Biochemist: The target is an NAD-binding protein from an Actinomycetes bacterium, possibly just one domain of it. The site mixes greasy side chains with charged residues and loop backbone. How does a 64-residue minibinder cover the former while satisfying the latter?

Target sequence: MVHMGDLGSGLIAKLARNVVQYGSWLAAFEGQRIAEAAGIELSKLAAVIRASDAKIGGASTLMFRPTVAPMGPDDHEGLVGAMRAAAELAQKDLATALQTAAQLGLELPGALVTQKYCDSIFGVGEVL

Starting binder: MSIIAKLFEELMKSPSNDPDELKKIGKDTAKEEEKKSGGSIDLKKVAVQIEPLVHFVLFVREHQ

Computed backbone of the complex, before any changes:
Amino acid sequence: MVHMGDLGSGLIAKLARNVVQYGSWLAAFEGQRIAEAAGIELSKLAAVIRASDAKIGGASTLMFRPTVAPMGPDDHEGLVGAMRAAAELAQKDLATALQTAAQLGLELPGALVTQKYCDSIFGVGEVL
Amino acid sequence: MSIIAKLFEELMKSPSNDPDELKKIGKDTAKEEEKKSGGSIDLKKVAVQIEPLVHFVLFVREHQ
Repeated sequence: MVHMGDLGSGLIAKLARNVVQYGSWLAAFEGQRIAEAAGIELSKLAAVIRASDAKIGGASTLMFRPTVAPMGPDDHEGLVGAMRAAAELAQKDLATALQTAAQLGLELPGALVTQKYCDSIFGVGEVL
Repeated sequence: MSIIAKLFEELMKSPSNDPDELKKIGKDTAKEEEKKSGGSIDLKKVAVQIEPLVHFVLFVREHQ
């Protein structure tokens, strides 16, 4: 592990922010591919996404834990349960999205990776 | 119980879906826990987590 002081830590934080930024834009691109292939106006999809972001936030909504390490038996049962339920729902929703995309002739590599890592994303997976 | 877990618990108890009301509950809970902790809780660090946690609670409720 390399520790580079305040200046080096600032560079790492910027890189981490960039990973989040560009990852979220891949997700938006793939959502737009589905909508466009289905004949949905992209301006209407964008309005739906903006309304959703205003109500429940975006990528940063899940950034309230002090660590990304998976939760264990000593963690709060209600929080763990909510995270596990969210991960299961996400896996189901992404499976349906990927099936729909395949019927439209689309491959969604970002959605596929997201589905694979849902447990880790919600803090209920294995240590990576 | 961690401060994040306590905030989640208190937010889930509220029947409100008003994000401003939930944020107030979160702020009040954090202040109460800081007092209970004798100042060991960094209120500034906790305060920045309130909005995303409120959004997560609202997300959970919409998808139940």

Structural biologist: All structures and outcomes here are computed predictions, untested by experiment. Initially, binder helix 1 lies against target F64, H76 and the helix bearing G78, L79 and A82. Binder helix 3 covers target I56, the loop from G57 to F64, M83 and L89. Each trial makes substitutions in the parent, the best binder so far.

Biochemist: Would L58I be worth keeping for binding?

Structural biologist: Not especially; predicted binding barely changes. On helix 3, isoleucine packs against target K55 and I56, which leucine only grazes, but binder F8 loses target G78. The gain and loss may cancel, and the parent stays.

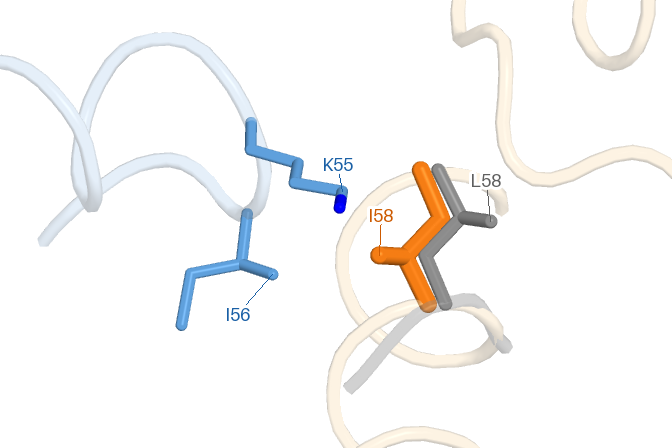
L58I beside target K55 and I56, with the old side chain gray, the new one orange and target residues blue. Here and below, any dashes link polar atoms that lie close in one sampled model; only those that persist from model to model count as bonds in the text.

Biochemist: Is F8W better, worse or a tie?

Structural biologist: Better, by prediction, and it becomes the parent. Both rings reach from helix 1 to target G78, L79 and A82. Glycine and alanine leave room on a helix surface, which the larger indole probably fills more fully.

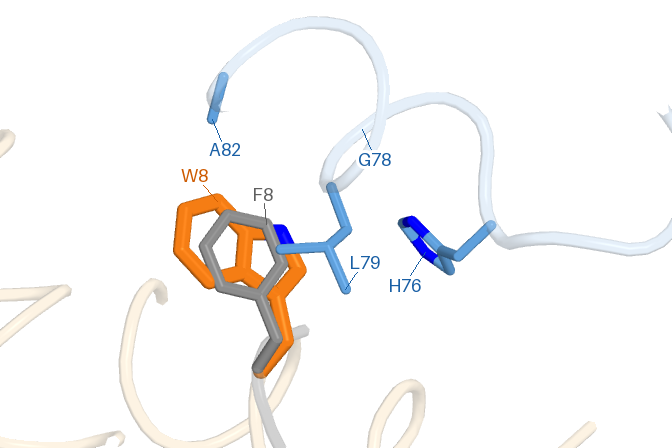
F8W with target H76, G78, L79 and A82.

Biochemist: Would you expect E9S+F59L+E62I to bind less well than the parent?

Structural biologist: No, I expect comparable binding. S9 gives up glutamate's hydrogen bond to target H76, L59 loosens the contact with target I56, and I62 only brushes target K55 and I56. Binder F56 gains target L79 and A82, perhaps compensating. The parent stays.

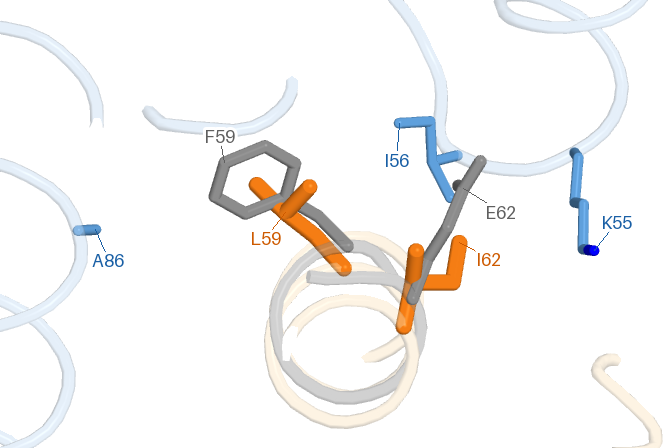
F59L+E62I with target K55, I56 and A86.

Biochemist: Is binding lower or higher after I4K+P52A+F59K?

Structural biologist: Far lower in the prediction, with no reliable placement of the binder, so we drop it. In the parent, I4 touches target F64, P52 meets target T61, M63 and F64, and F59 covers target I56. Putting charges on greasy patches while shrinking the proline could plausibly undo that packing.

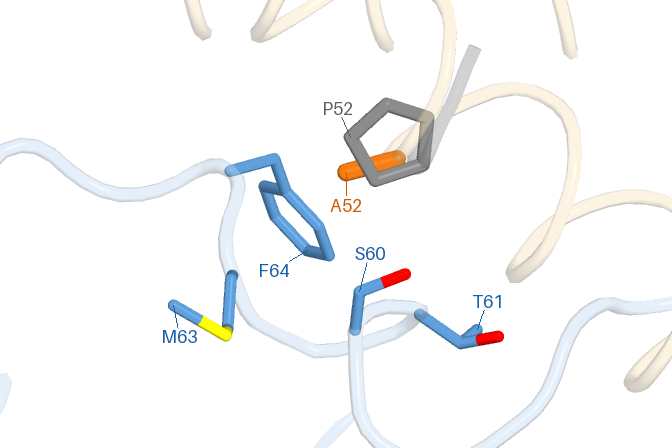
P52A laid onto the parent's pose, with target S60, T61, M63 and F64.

Biochemist: Does W8M+E9T+P52Y weaken or strengthen the association?

Structural biologist: It is predicted to weaken it greatly and is discarded. No dependable complex emerges. The substitutions remove the indole from target G78, L79 and A82, take away the glutamate bonded to target H76, and may crowd the target loop at binder position 52. I cannot separate their effects.

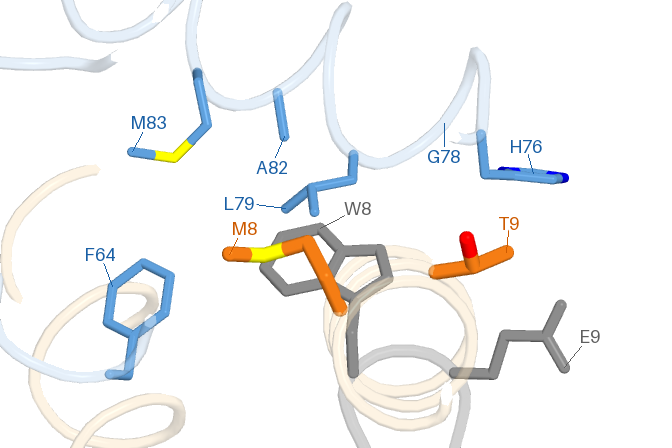
W8M+E9T with target F64, H76, G78, L79, A82 and M83.

Biochemist: Does S2N+A5S improve binding?

Structural biologist: Yes, in the model, and both carry forward. S2, in the binder's opening loop, has no stable partner, whereas N2 hydrogen-bonds to target D74, including backbone to backbone, and to D75. S5 keeps alanine's contact with target H76, bonds to its backbone and touches target D75. Small polar groups seem well matched to this acidic loop.

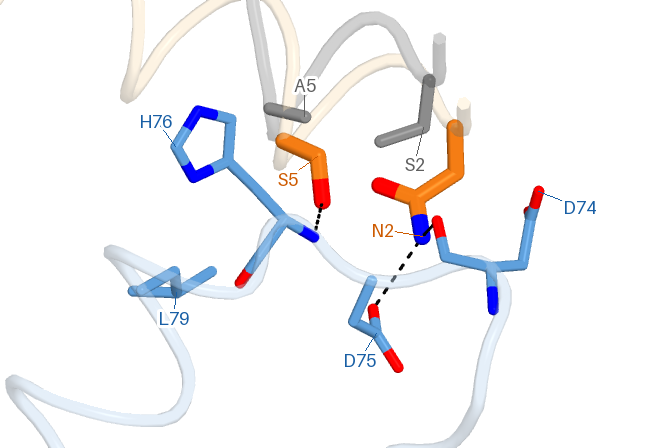
S2N+A5S with target D74, D75, H76 and L79.

Biochemist: Would N2R+F56Y+E62I be worth adopting?

Structural biologist: No, predicted binding declines sharply, and the binder's position becomes uncertain. Arginine may not reproduce asparagine's bonds to target D74 and D75, despite its complementary charge. Tyrosine brings a hydroxyl to where F56 sits among target L62, F64 and M83, potentially a costly burial. E62 only skims target I56, so seems a lesser suspect.

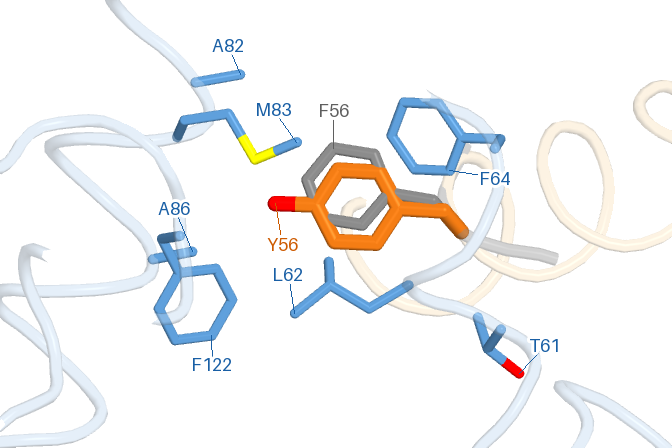
F56Y with target T61, L62, F64, A82, M83, A86 and F122.

Biochemist: How would you tag M1F+E9D+Q49L: better, worse or tie?

Structural biologist: Much worse, as computed, so the parent stands. F1 loses methionine's contacts with target D74 and H76, the shorter D9 hardly reaches H76, and L49 touches target F64 just as glutamine does. Binder N2 also loses bonds to target D74 and D75, suggesting a loosened N-terminus.

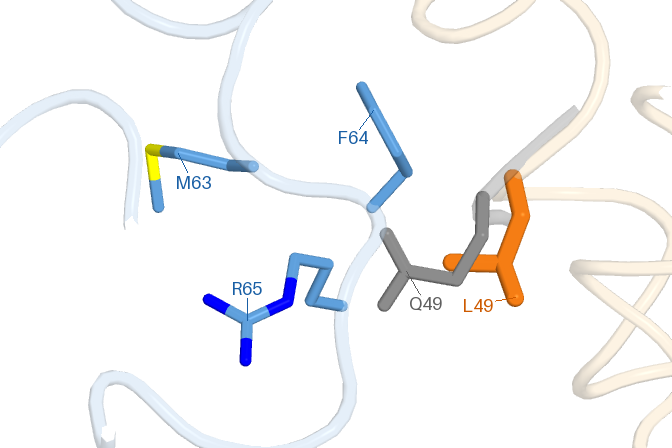
Q49L with target M63, F64 and R65.

Biochemist: Should we anticipate weaker binding from E9I+F56R?

Structural biologist: Yes, far weaker binding is anticipated, and it is set aside. The model finds no convincing arrangement. E9I alters a contact with target H76, but I suspect F56R more, since it puts a charge among the hydrophobic target residues L62, F64 and M83.

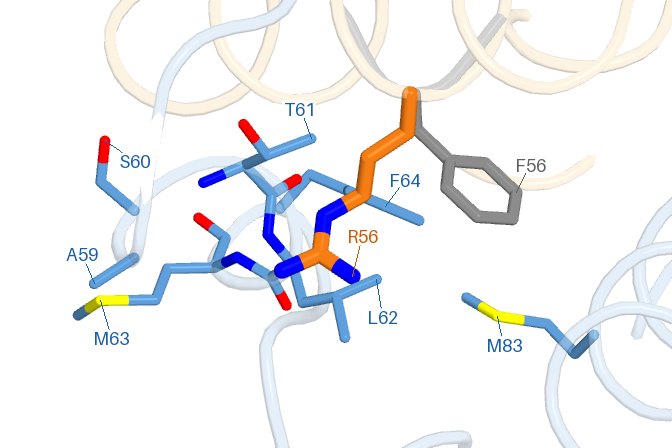
F56R laid onto the parent's pose, with target residues including L62, F64 and M83.

Biochemist: Is binding lower or higher with Q49Y+E51V+L58I?

Structural biologist: Higher, the model predicts, making this the parent. Q49 touches only target F64, while tyrosine's broad ring spans target M63, F64, R65 and P66. I58 packs more closely on target K55 and I56, and position 51 has no lasting contact either way. L58I alone was neutral earlier, so tyrosine is a likely contributor, though not isolated.

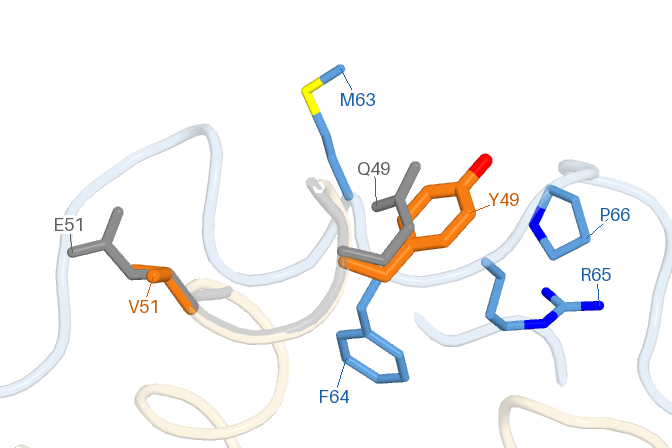
Q49Y+E51V with target M63, F64, R65 and P66.

Biochemist: Does K24Q weaken or strengthen the association?

Structural biologist: Neither, by prediction. This position on helix 2 makes no steady target contact with either side chain, so the lost charge apparently matters little. We keep the parent.

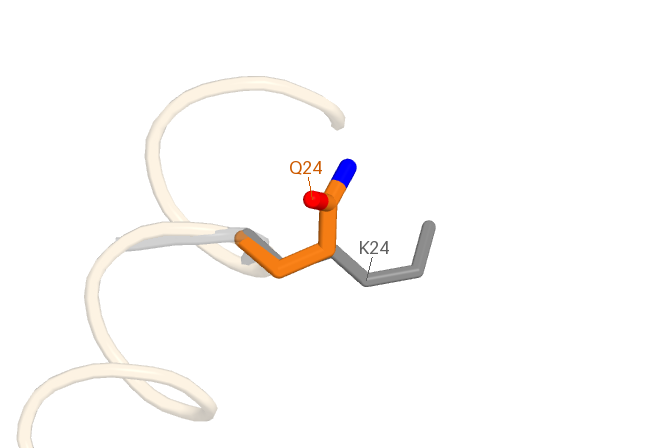
K24Q, with no target residue close enough to be drawn.

Biochemist: Does M1L+S5Y+F59W improve binding?

Structural biologist: No, modelled binding is much worse, so none is kept. L1 shifts from target H76 to P66, and W59 reaches beyond target I56 to A86 and L89. Y5 gains target D75 and L79 but loses serine's bond to the H76 backbone. Binder N2 loses bonds to target D74 and D75, so the added bulk may displace that polar network.

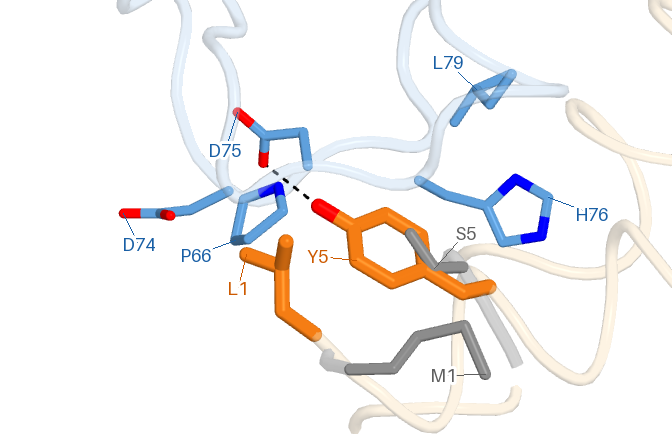
M1L+S5Y with target P66, D74, D75, H76 and L79.

Biochemist: Would adopting W8F help binding?

Structural biologist: No, predicted binding falls steeply, and tryptophan stays. Phenylalanine retains target G78 and L79 but loses H76 and A82. This single substitution supports the idea that the patch needs the larger ring.

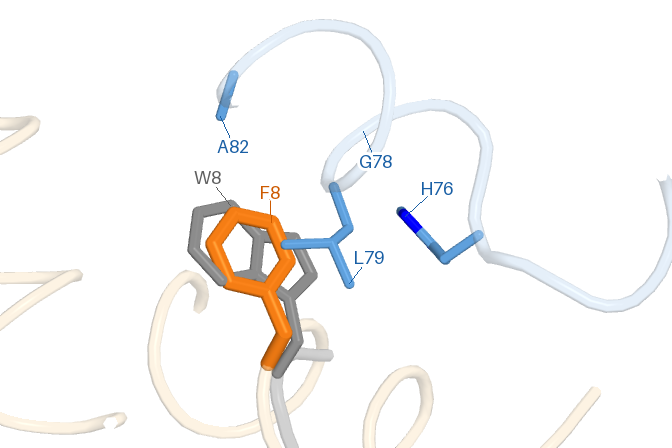
W8F with target H76, G78, L79 and A82.

Biochemist: Better, worse or tie for E9V+V48G+R61K?

Structural biologist: Better in the prediction, and all three enter the parent. V9 rests on target H76 as glutamate does, while positions 48 and 61 on helix 3 have no steady target partners before or after. Binder W8 loses target H76, and Y49 loses target M63. The contacts do not explain this gain.

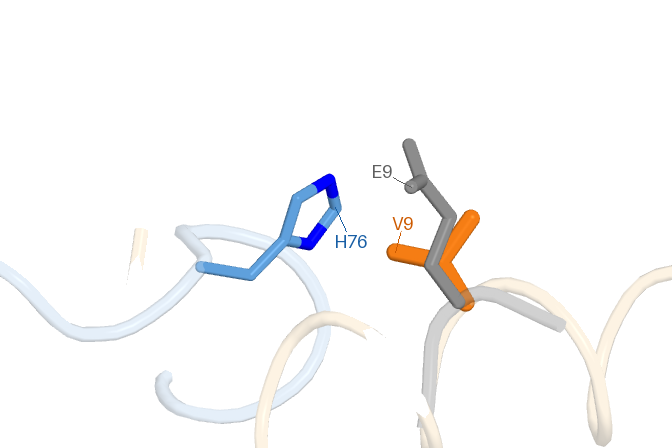
E9V with target H76.

Biochemist: Would you expect L53M+F56L+I58L to bind less well?

Structural biologist: Yes, weaker binding is expected, and the parent remains. M53 keeps leucine's contact with target F64. L56 retains target F64 and M83 and gains T61, but loses L62 and A82, while L58 slackens against target K55 and I56. Binder E62 also loses target K55, and N2 a backbone bond to target D74. Poorer hydrophobic filling is a plausible cause.

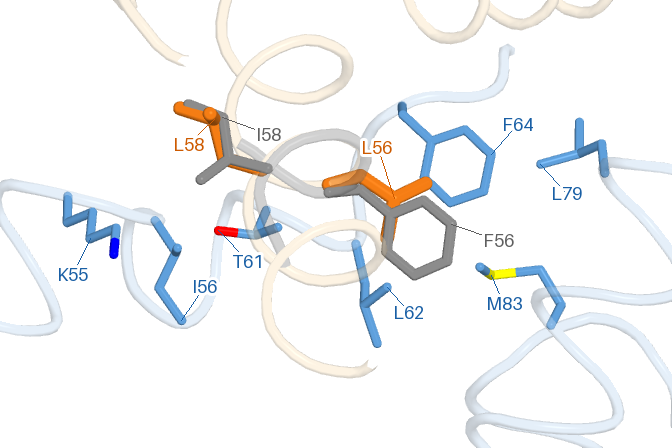
F56L+I58L with target K55, I56, T61, L62, F64, L79 and M83.

Biochemist: Is binding lower or higher after M1G+I4L+P52L?

Structural biologist: Much lower, as modelled, so it goes no further. G1 loses target H76, L4 adds target L79 to F64, and L52 trades target T61 for S60. Hydrogen bonds from binder N2 and S5 to the target's D74–H76 loop disappear too, which may outweigh the new packing.

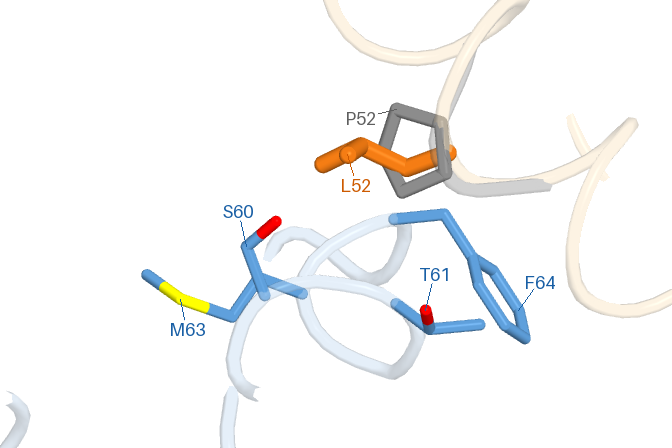
P52L with target S60, T61, M63 and F64.

Biochemist: Does M1N+Y49Q weaken or strengthen the association?

Structural biologist: It weakens it in the prediction and is not retained. N1 merely skirts target D74, D75 and H76, where methionine packs on H76. Q49 hydrogen-bonds to the target F64 backbone but gives up R65 and P66. That bond apparently cannot repay the packing lost at both positions.

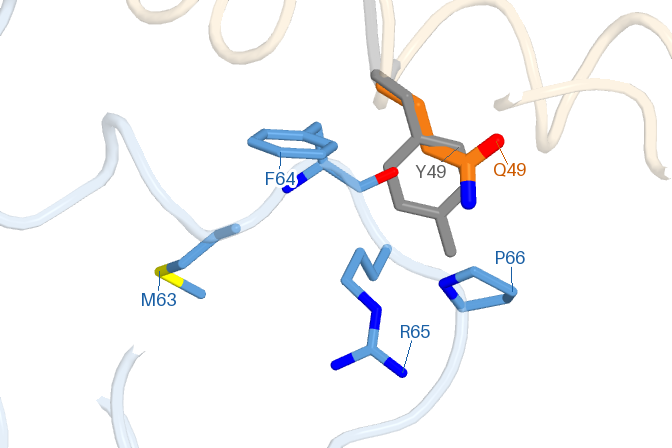
Y49Q with target M63, F64, R65 and P66.

Biochemist: Does N2S+L53Y improve binding?

Structural biologist: No, computed binding is far worse, leaving the parent in place. S2 makes none of asparagine's bonds to target D74 and D75. Y53 still touches target F64, but binder I4 moves from there to P66, and binder M1 and S5 lose packing on target H76. Either a lost anchor or added bulk could shift helix 1.

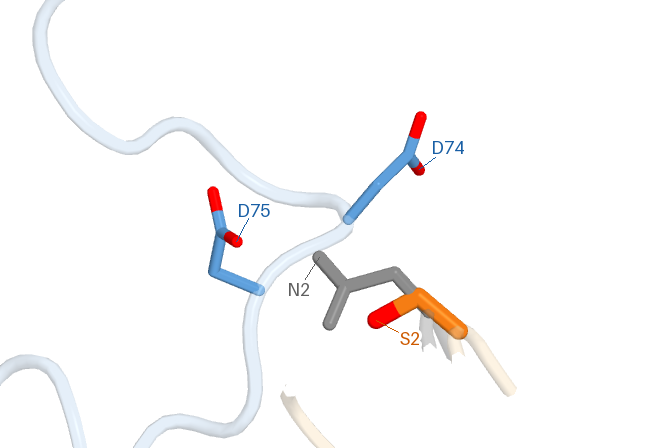
N2S with target D74 and D75.

Biochemist: Would N2A+Y49I+H63F be worth keeping?

Structural biologist: No, predicted binding drops heavily. A2 loses the bonds to target D74 and D75, I49 keeps target F64 but not R65 or P66, and F63 has less contact than histidine with target L89. Binder M1 and S5 also leave target H76. Greasier side chains seem no replacement for hydrogen bonding and fit.

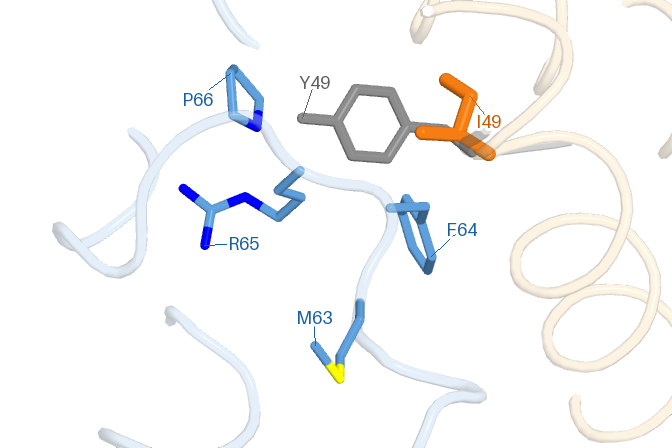
Y49I with target M63, F64, R65 and P66.

Biochemist: Which design comes out best overall?

Structural biologist: The one carrying S2N+A5S+F8W+E9V+V48G+Q49Y+E51V+L58I+R61K. It is predicted to bind far better than the start, with a confidently modelled interface.

Final binder: MNIISKLWVELMKSPSNDPDELKKIGKDTAKEEEKKSGGSIDLKKVAGYIVPLVHFVIFVKEHQ

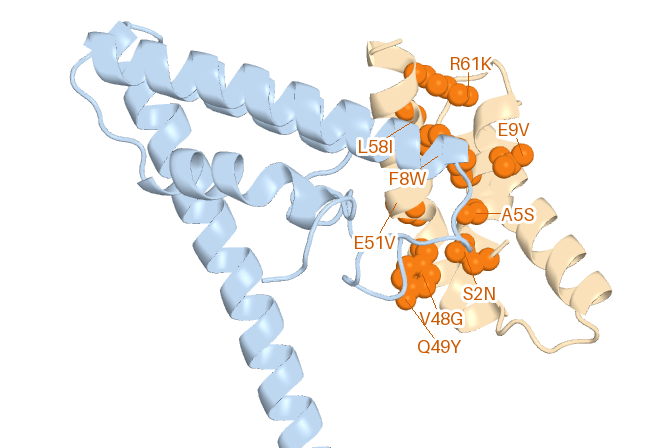
The whole final complex, with the target pale blue, the binder pale orange and side chains that differ from the start as orange spheres.

Biochemist: What does this target want from a binder?

Structural biologist: The predictions favor a hydrophobic center with a polar anchor beside it. Binder position 8 has the clearest preference: tryptophan over target G78, L79 and A82. Other preferences are inferred from combined substitutions. Phenylalanine at 56 suits target L62, F64, A82 and M83. Binder I4, compact P52 and L53 surround target F64, and a broad tyrosine at 49 extends to R65 and P66.

For the target's D74–H76 loop, they favor asparagine at binder position 2 and serine at 5 as hydrogen-bond partners, with M1 and V9 against H76. Near target K55 and I56, the best design packs I58 and F59, bonds H55 to the target G57 backbone, and pairs E62 with K55 in a salt bridge, though that glutamate appears replaceable.

The predictions argue against shrinking W8 and, more tentatively, against replacing F56 or P52, placing charges on greasy patches, or disturbing the N-terminal hydrogen bonds, even in exchange for new contacts.